The target is the DUF3310 domain-containing protein from Bifidobacterium.

Target sequence: MNKHWVNDPINSPDHYTRSHPGMECIDLTVDTSFCMGNAIKYLWRYHSKGRPVEDLEKARWYLCRCIERGERIAWTRQQRDMLSRLIGQAETVVDCPEYRVWRGIALGDLDSALYDLDQLIEQEENQ

Starting minibinder sequence: SRFIRAVAEKVFVMAIKPNPDYAKIKAFLEEKLEEIKSVNAEDAALIRGLIKIIEAGGSGSQEERNRTQDALLEASQQIAQQ

The predicted pose of the binder on its target:
């Protein structure tokens, strides 16, 4: 789905996901490992800080550490509900792989999440 | 295998929603079972296990539906992380 806001073309919904209103990142990360928490933090905010590729590369670095450590993930119901909302919000951006990154994290399939994160980085680099 | 991980991922995506359509999830699983049952007995057994979770969950209260959802998410996640 493509949602066009009436402000300006710089904010085209095709190119990024807005911040996640009604949710706080700390509620998702509070009981994760340090590396997973940081990966989520940088993925959560990459549209918000003006340097999206840099934030995504930081997310990538920490996600790679999670993979190297063999981290297994068990989400609480509250965290699963948050991840469902993140996936759903990201799915509204046409031709953007961000929702697959969140889906991989939610599923604990971190190799797939890394693959899709690299696609997201490439997309952001080409903007 | 890539097949069973893809099945588990699709089930997870369908089941993580607030009120999953279990009939649709079961139909998807039955379709995938038919595709693999004569090819890979281990994958077929995993799919049958997911179907059994749905069949055991009943259809009544929200608590029963929540328990089914939790079981399905946990099982699909375990499959995908292997």
């Amino acid at each position: 789905m493509n949602k066009h806001w009436v402000n300006d073309p710089i904010n085209s919904p095709d190119h990024y996901t807005r911040s996640h209103p009604g949710m706080e990142c700390i509620d998702l990360t509070v009981d994760t490992s340090f590396c997973m928490g940081n990966a989520i933090k940088y993925l959560w905010r990459y549209h918000s800080k003006g340097r999206p590729v840099e934030d995504l590369e930081k997310a990538r670095w920490y996600l790679c550490r999670c993979i190297e450590r063999g981290e297994r993930i068990a989400w609480t119901r509250q965290q699963r509900d948050m991840l469902s909302r993140l996936i759903g919000q990201a799915e509204t951006v046409v031709d953007c792989p961000e929702y697959r990154v969140w889906r991989g994290i939610a599923l604990g399939d971190l190799d797939s999440a890394l693959y899709d994160l690299d696609q997201l980085i490439e997309q952001e680099e080409n903007q | 295998s890539r097949f069973i991980r893809a099945v588990a991922e699709k089930v997870f995506v369908m089941a993580i929603k607030p009120n999953p359509d279990y009939a649709k999830i079961k139909a998807f699983l039955e379709e995938k079972l038919e595709e693999i049952k004569s090819v890979n007995a281990e994958d077929a057994a995993l799919i049958r296990g997911l179907i059994k979770i749905i069949e055991a969950g009943g259809s009544g209260s929200q608590e029963e539906r929540n328990r089914t959802q939790d079981a399905l998410l946990e099982a699909s996640q375990q499959i995908a992380q292997q």

All structures and outcomes described here were computed, and none was measured in an experiment.

## Step 1: Gln81Phe

Binder Gln81, in helix 4, hydrogen-bonded to the target backbone at Ile73 and Leu107 and rested against target Gly108. Swapping it for phenylalanine was predicted to impair binding, so the starting sequence remained the working design. The variant had no reliable pose, perhaps because a phenyl ring cannot hydrogen-bond to exposed backbone as an amide does.

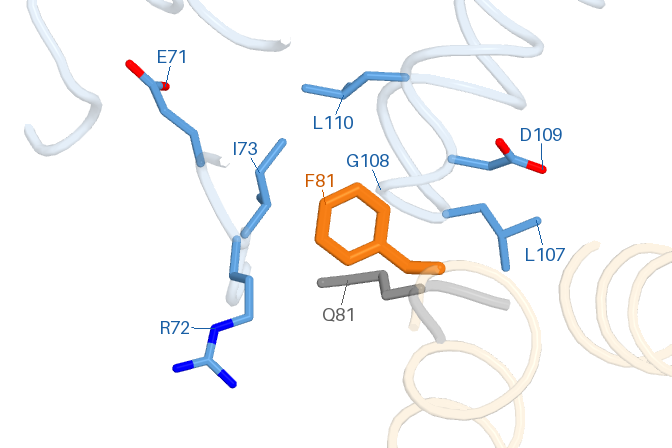
Gln81Phe laid onto the earlier pose near target Ile73, Leu107 and Gly108, with the old side chain gray, the new one orange and target residues blue. Throughout, dashed lines are the polar contacts of just the one model drawn; the description keeps to bonds found in a majority of the models.

## Step 2: Asn66Asp

In binder helix 4, Asn66 lay against target Arg77 and shared a backbone hydrogen bond with it. The swap was predicted to be neutral and was not kept. Aspartate stayed in contact and traded the hydrogen bond for a salt bridge, apparently an even exchange.

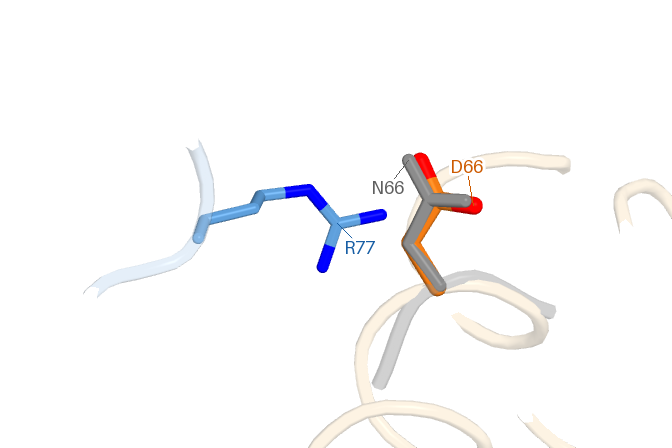
Asn66Asp beside target Arg77.

## Step 3: Glu9Phe

Binder Glu9, in helix 1, touched target Arg103 and Leu107 and formed a salt bridge with the arginine. The phenylalanine variant was a poorer predicted binder and was dropped. It could not be placed with confidence, but a rigid ring may suit this site less than a flexible, polar side chain.

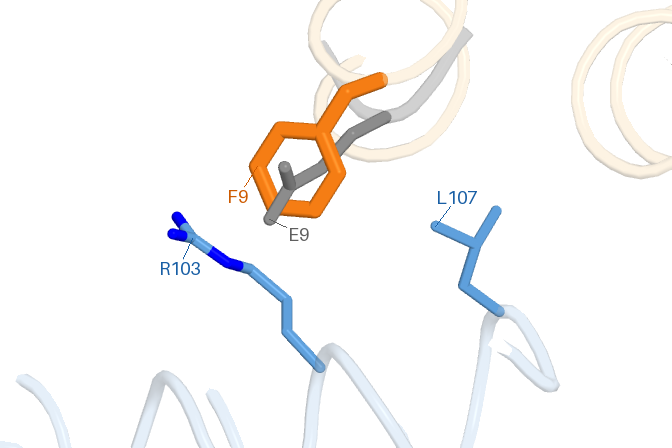
Glu9Phe with target Arg103 and Leu107.

## Step 4: Ile16Val

Ile16, in binder helix 1, sat against target Ser84. Shortening it to valine was predicted to diminish binding, and isoleucine stayed. Valine still touched Ser84 and even added a backbone hydrogen bond to it, so the cost may have come from its smaller nonpolar surface.

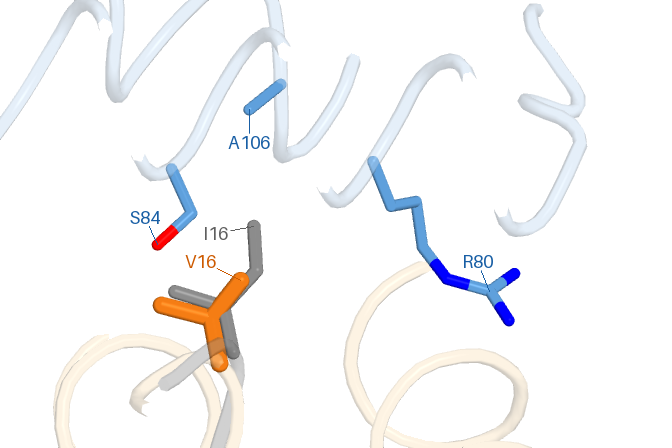
Ile16Val near target Arg80, Ser84 and Ala106.

## Step 5: Val13Lys

Binder Val13, in helix 1, leaned on target Arg103. With lysine there, the design was expected to be a weaker binder and was set aside. Lysine kept the contact but put a positive charge close to Arg103, while binder Glu9 lost its salt bridge to that arginine and sat near the negative target Asp109. These charge effects together probably explained the setback.

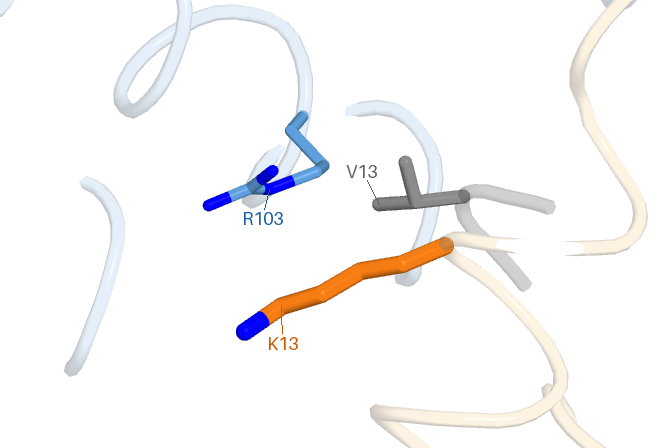
Val13Lys next to target Arg103.

## Step 6: Asp70Glu

From helix 4, binder Asp70 formed salt bridges with target Arg77 and Arg80. Glutamate was predicted to be deleterious and was not adopted. No dependable pose emerged. Because the charge was unchanged, the extra methylene may have carried the carboxylate out of position between the arginines.

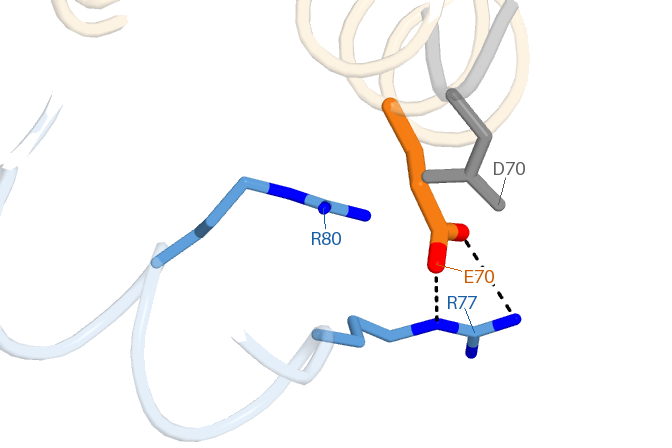
Asp70Glu with target Arg77 and Arg80.

## Step 7: Leu73Asp

Binder Leu73, in helix 4, nestled against target Arg80. The aspartate variant was a far poorer predicted binder, so leucine remained. Its placement was uncertain. An acid beside an arginine can look attractive, but leucine probably supplied nonpolar contact that a short, charged side chain could not replace.

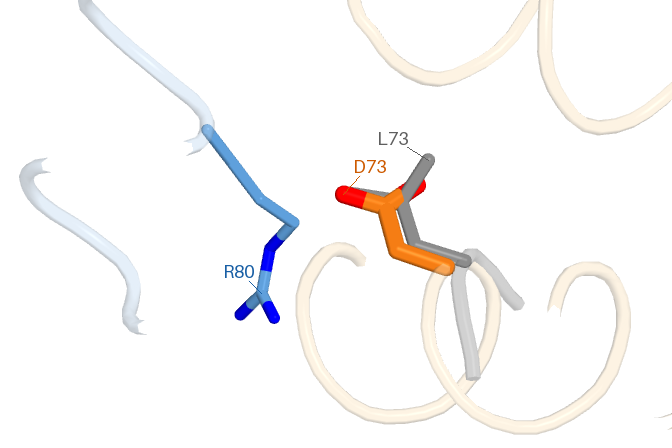
Leu73Asp beside target Arg80.

## Step 8: Val13Pro

This swap replaced binder Val13, the helix 1 neighbor of target Arg103, with proline. Predicted binding was essentially unchanged, and the working design kept valine. Proline also touched Arg103. It often disturbs helices, but here a compact, uncharged side chain seemed to be enough.

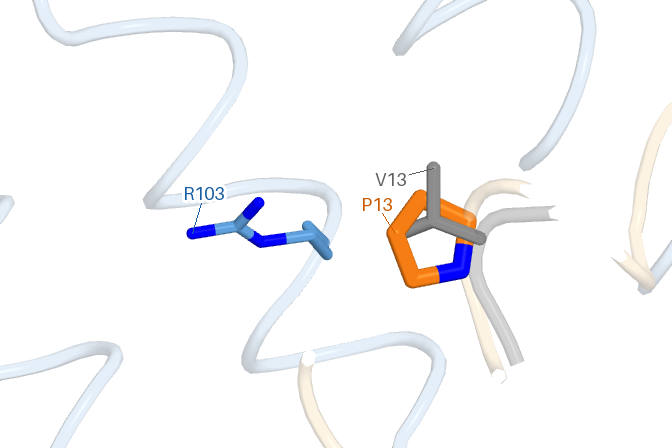
Val13Pro next to target Arg103.

## Step 9: Asp70Phe

Binder Asp70, the salt-bridge partner of target Arg77 and Arg80, was changed to phenylalanine. The swap was predicted to impair binding severely and was discarded. There was no trustworthy pose to inspect, though a bulky, neutral ring would presumably leave the arginines without their countercharge.

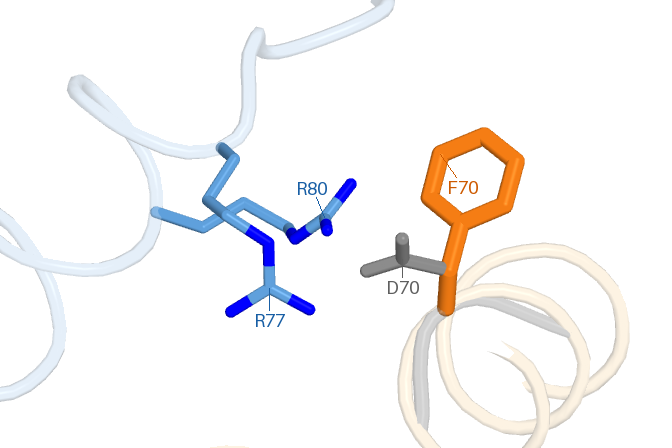
Asp70Phe laid onto the earlier pose, with target Arg77 and Arg80.

## Step 10: Ile16Leu

Binder Ile16, which touched target Ser84 from helix 1, became its isomer leucine. This was predicted to boost binding, and the variant became the working design. Leu16 reached target Arg80 and Leu83 as well as Ser84, probably because its branch lies farther from the backbone. That broader fit seemed to outweigh contacts lost elsewhere, between binder Ala80 and target Leu107 and between binder Gln81 and target Gly108.

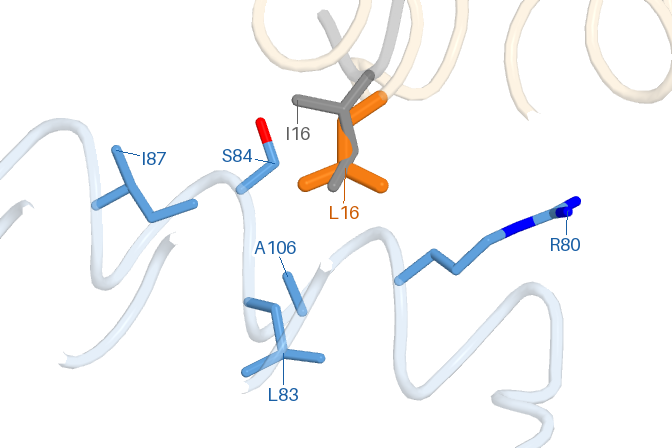
Ile16Leu among target Arg80, Leu83, Ser84, Ile87 and Ala106.

## Step 11: Glu9Arg

In the working design, binder Glu9 lay against target Arg103 and formed a salt bridge with it. Reversing the charge was predicted to be beneficial, and the swap was carried forward. Arg9 touched both Arg103 and target Leu107, although it brought like charges together. Its long chain may have gained enough from contact with Leu107 to offset that, since charge alone did not explain the result.

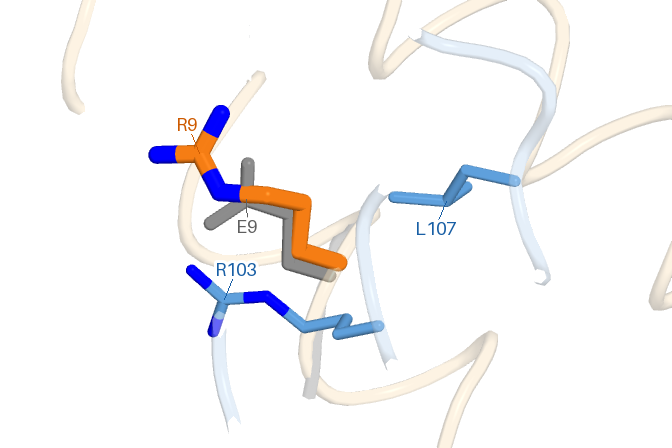
Glu9Arg with target Arg103 and Leu107.

## Step 12: Gln69Lys

Gln69, in binder helix 4, hydrogen-bonded to target Arg77. The lysine variant was expected to be a much weaker binder and was not retained. Lysine formed a salt bridge with target Asp81, but the hydrogen bond disappeared and binder Asn66 also lost contact with Arg77. Holding that arginine appeared to matter more than gaining an ion pair.

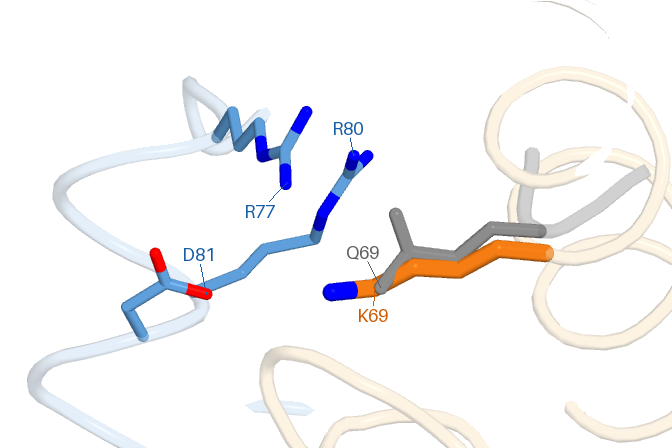
Gln69Lys near target Arg77, Arg80 and Asp81.

## Step 13: Phe12Tyr

Binder Phe12, in helix 1, covered target Ala106 and Leu107. Adding a hydroxyl was predicted to diminish binding, so phenylalanine stayed. Tyrosine preserved those contacts and added a hydrogen bond to the Ala106 backbone, so the contacts did not account for the loss. One possibility is that stripping water from the hydroxyl cost more than the bond returned.

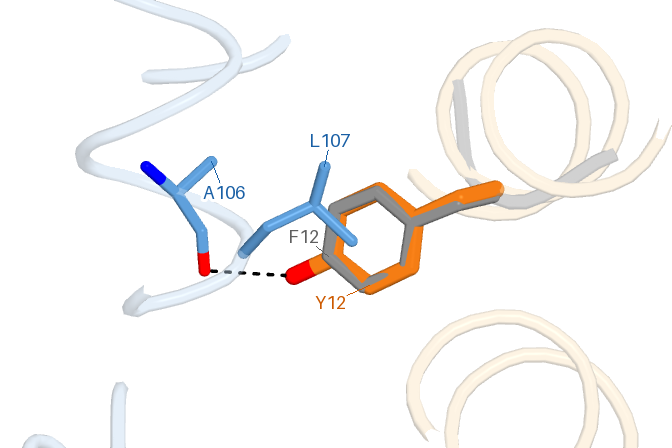
Phe12Tyr beside target Ala106 and Leu107.

## Step 14: Arg9Tyr

Binder Arg9 rested on target Leu107 and the like-charged Arg103. Tyrosine in its place gave a poorer predicted binder, and arginine was retained. The ring touched the same residues and hydrogen-bonded to target Asp109 and Ser112, leaving no obvious defect. Together with step 3, this suggested that the site prefers a flexible chain to an aromatic one.

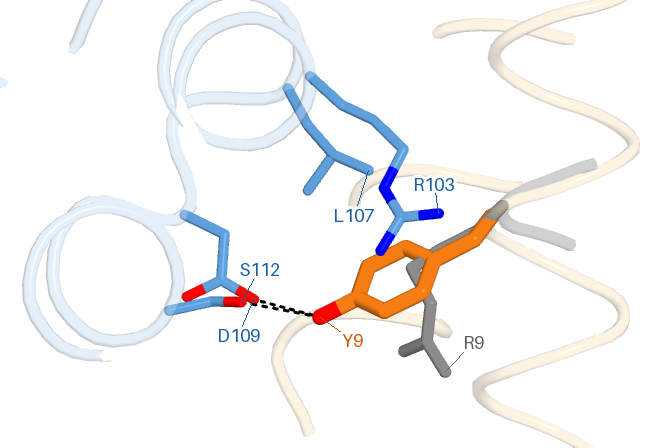
Arg9Tyr among target Arg103, Leu107, Asp109 and Ser112.

## Step 15: Asp70Met

Methionine replaced binder Asp70, which paired with target Arg77 and Arg80. The swap was predicted to be strongly deleterious and was left out. As with the other replacements here, the complex could not be modelled reliably. Both uncharged residues brought large setbacks and glutamate a lesser one, suggesting that charge mattered most and length also counted.

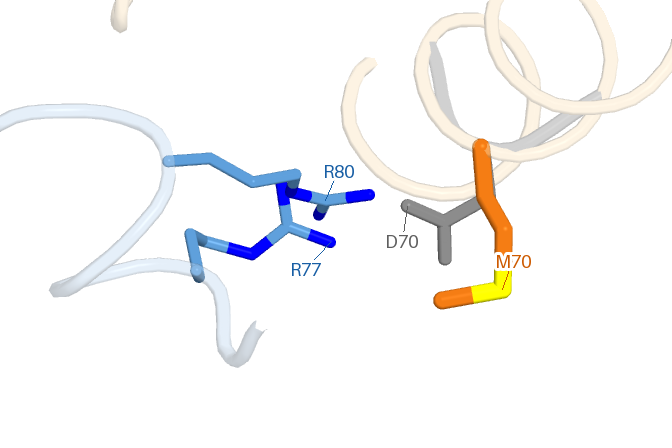
Asp70Met laid onto the earlier pose, with target Arg77 and Arg80.

## Step 16: Gln81Asn

By this point, binder Gln81 contacted the target through a hydrogen bond to the Leu107 backbone. Asparagine was predicted to improve binding and entered the working design. It bonded to the same backbone, so the contacts did not explain the gain. A shorter amide may give up less freedom of motion in making that bond.

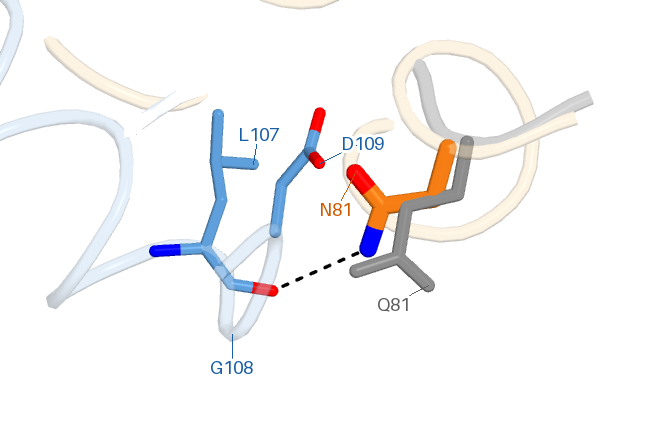
Gln81Asn near target Leu107, Gly108 and Asp109.

## Step 17: Ala80Val

Binder Ala80, in helix 4, only grazed target Leu107. Valine was predicted to be neutral, and alanine remained. The larger side chain settled against Leu107 while binder Arg9 lost its contact there, so the gain and loss may have cancelled.

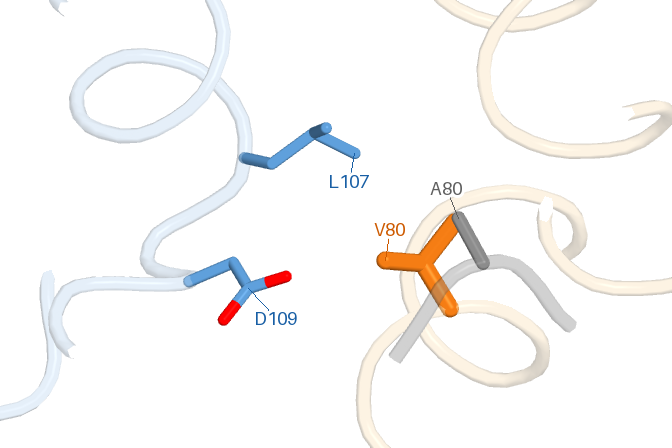
Ala80Val with target Leu107 and Asp109.

## Step 18: Val39Ile

Val39, in binder helix 2, had no lasting contact with the target. Isoleucine left predicted binding about the same and was not taken up. It did not engage the target either, which probably explains why the swap mattered so little.

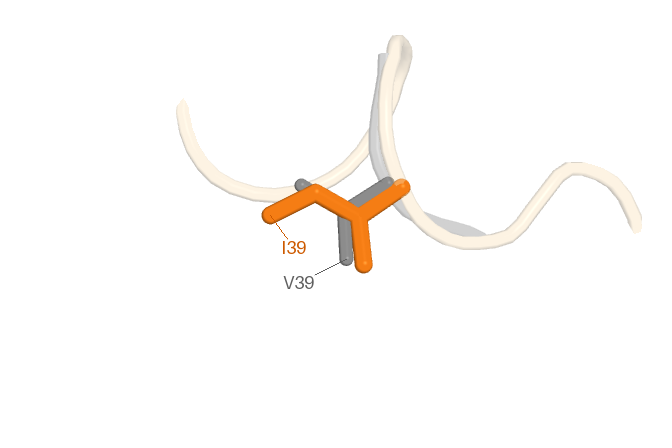
Val39Ile, with no target residue close enough to be drawn.

## The resulting design

The best design overall came from step 16 and carried Glu9Arg/Ile16Leu/Gln81Asn. It was a far better predicted binder than the starting design, and its interface was modelled with confidence.

Final sequence: SRFIRAVARKVFVMALKPNPDYAKIKAFLEEKLEEIKSVNAEDAALIRGLIKIIEAGGSGSQEERNRTQDALLEASQQIANQ

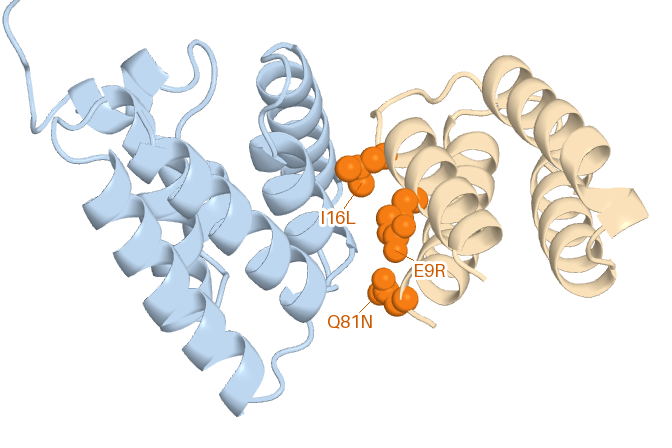
The whole final complex, with the target pale blue, the binder pale orange and the Glu9Arg/Ile16Leu/Gln81Asn side chains as orange spheres.

## What this target wants

The predictions favored a binder whose helix 4 closely matched target Arg77 and Arg80. That meant a short acid at binder position 70, a neutral hydrogen-bonding side chain at 69 and a nonpolar one at 73. All the largest setbacks came from changing these positions, whereas position 66 accepted either asparagine or aspartate. Farther along the helix, binder Gln77 and Asn81 hydrogen-bonded to the backbone of target Leu107. The shorter amide was preferred at 81, and 77 was never varied.

On binder helix 1, the predictions favored leucine at 16 against target Arg80, Leu83 and Ser84, and phenylalanine at 12 over target Ala106 and Leu107. Beside target Arg103, they favored a compact, uncharged residue at binder position 13 and a long, flexible arginine at 9.

They argued against aromatic rings at binder positions 9 and 81, lysine at 13 or 69, tyrosine at 12, valine at 16, aspartate at 73 and every replacement tried at 70. An added hydrogen bond or salt bridge was a poor guide to predicted binding, and side-chain length and shape appeared to matter at least as much.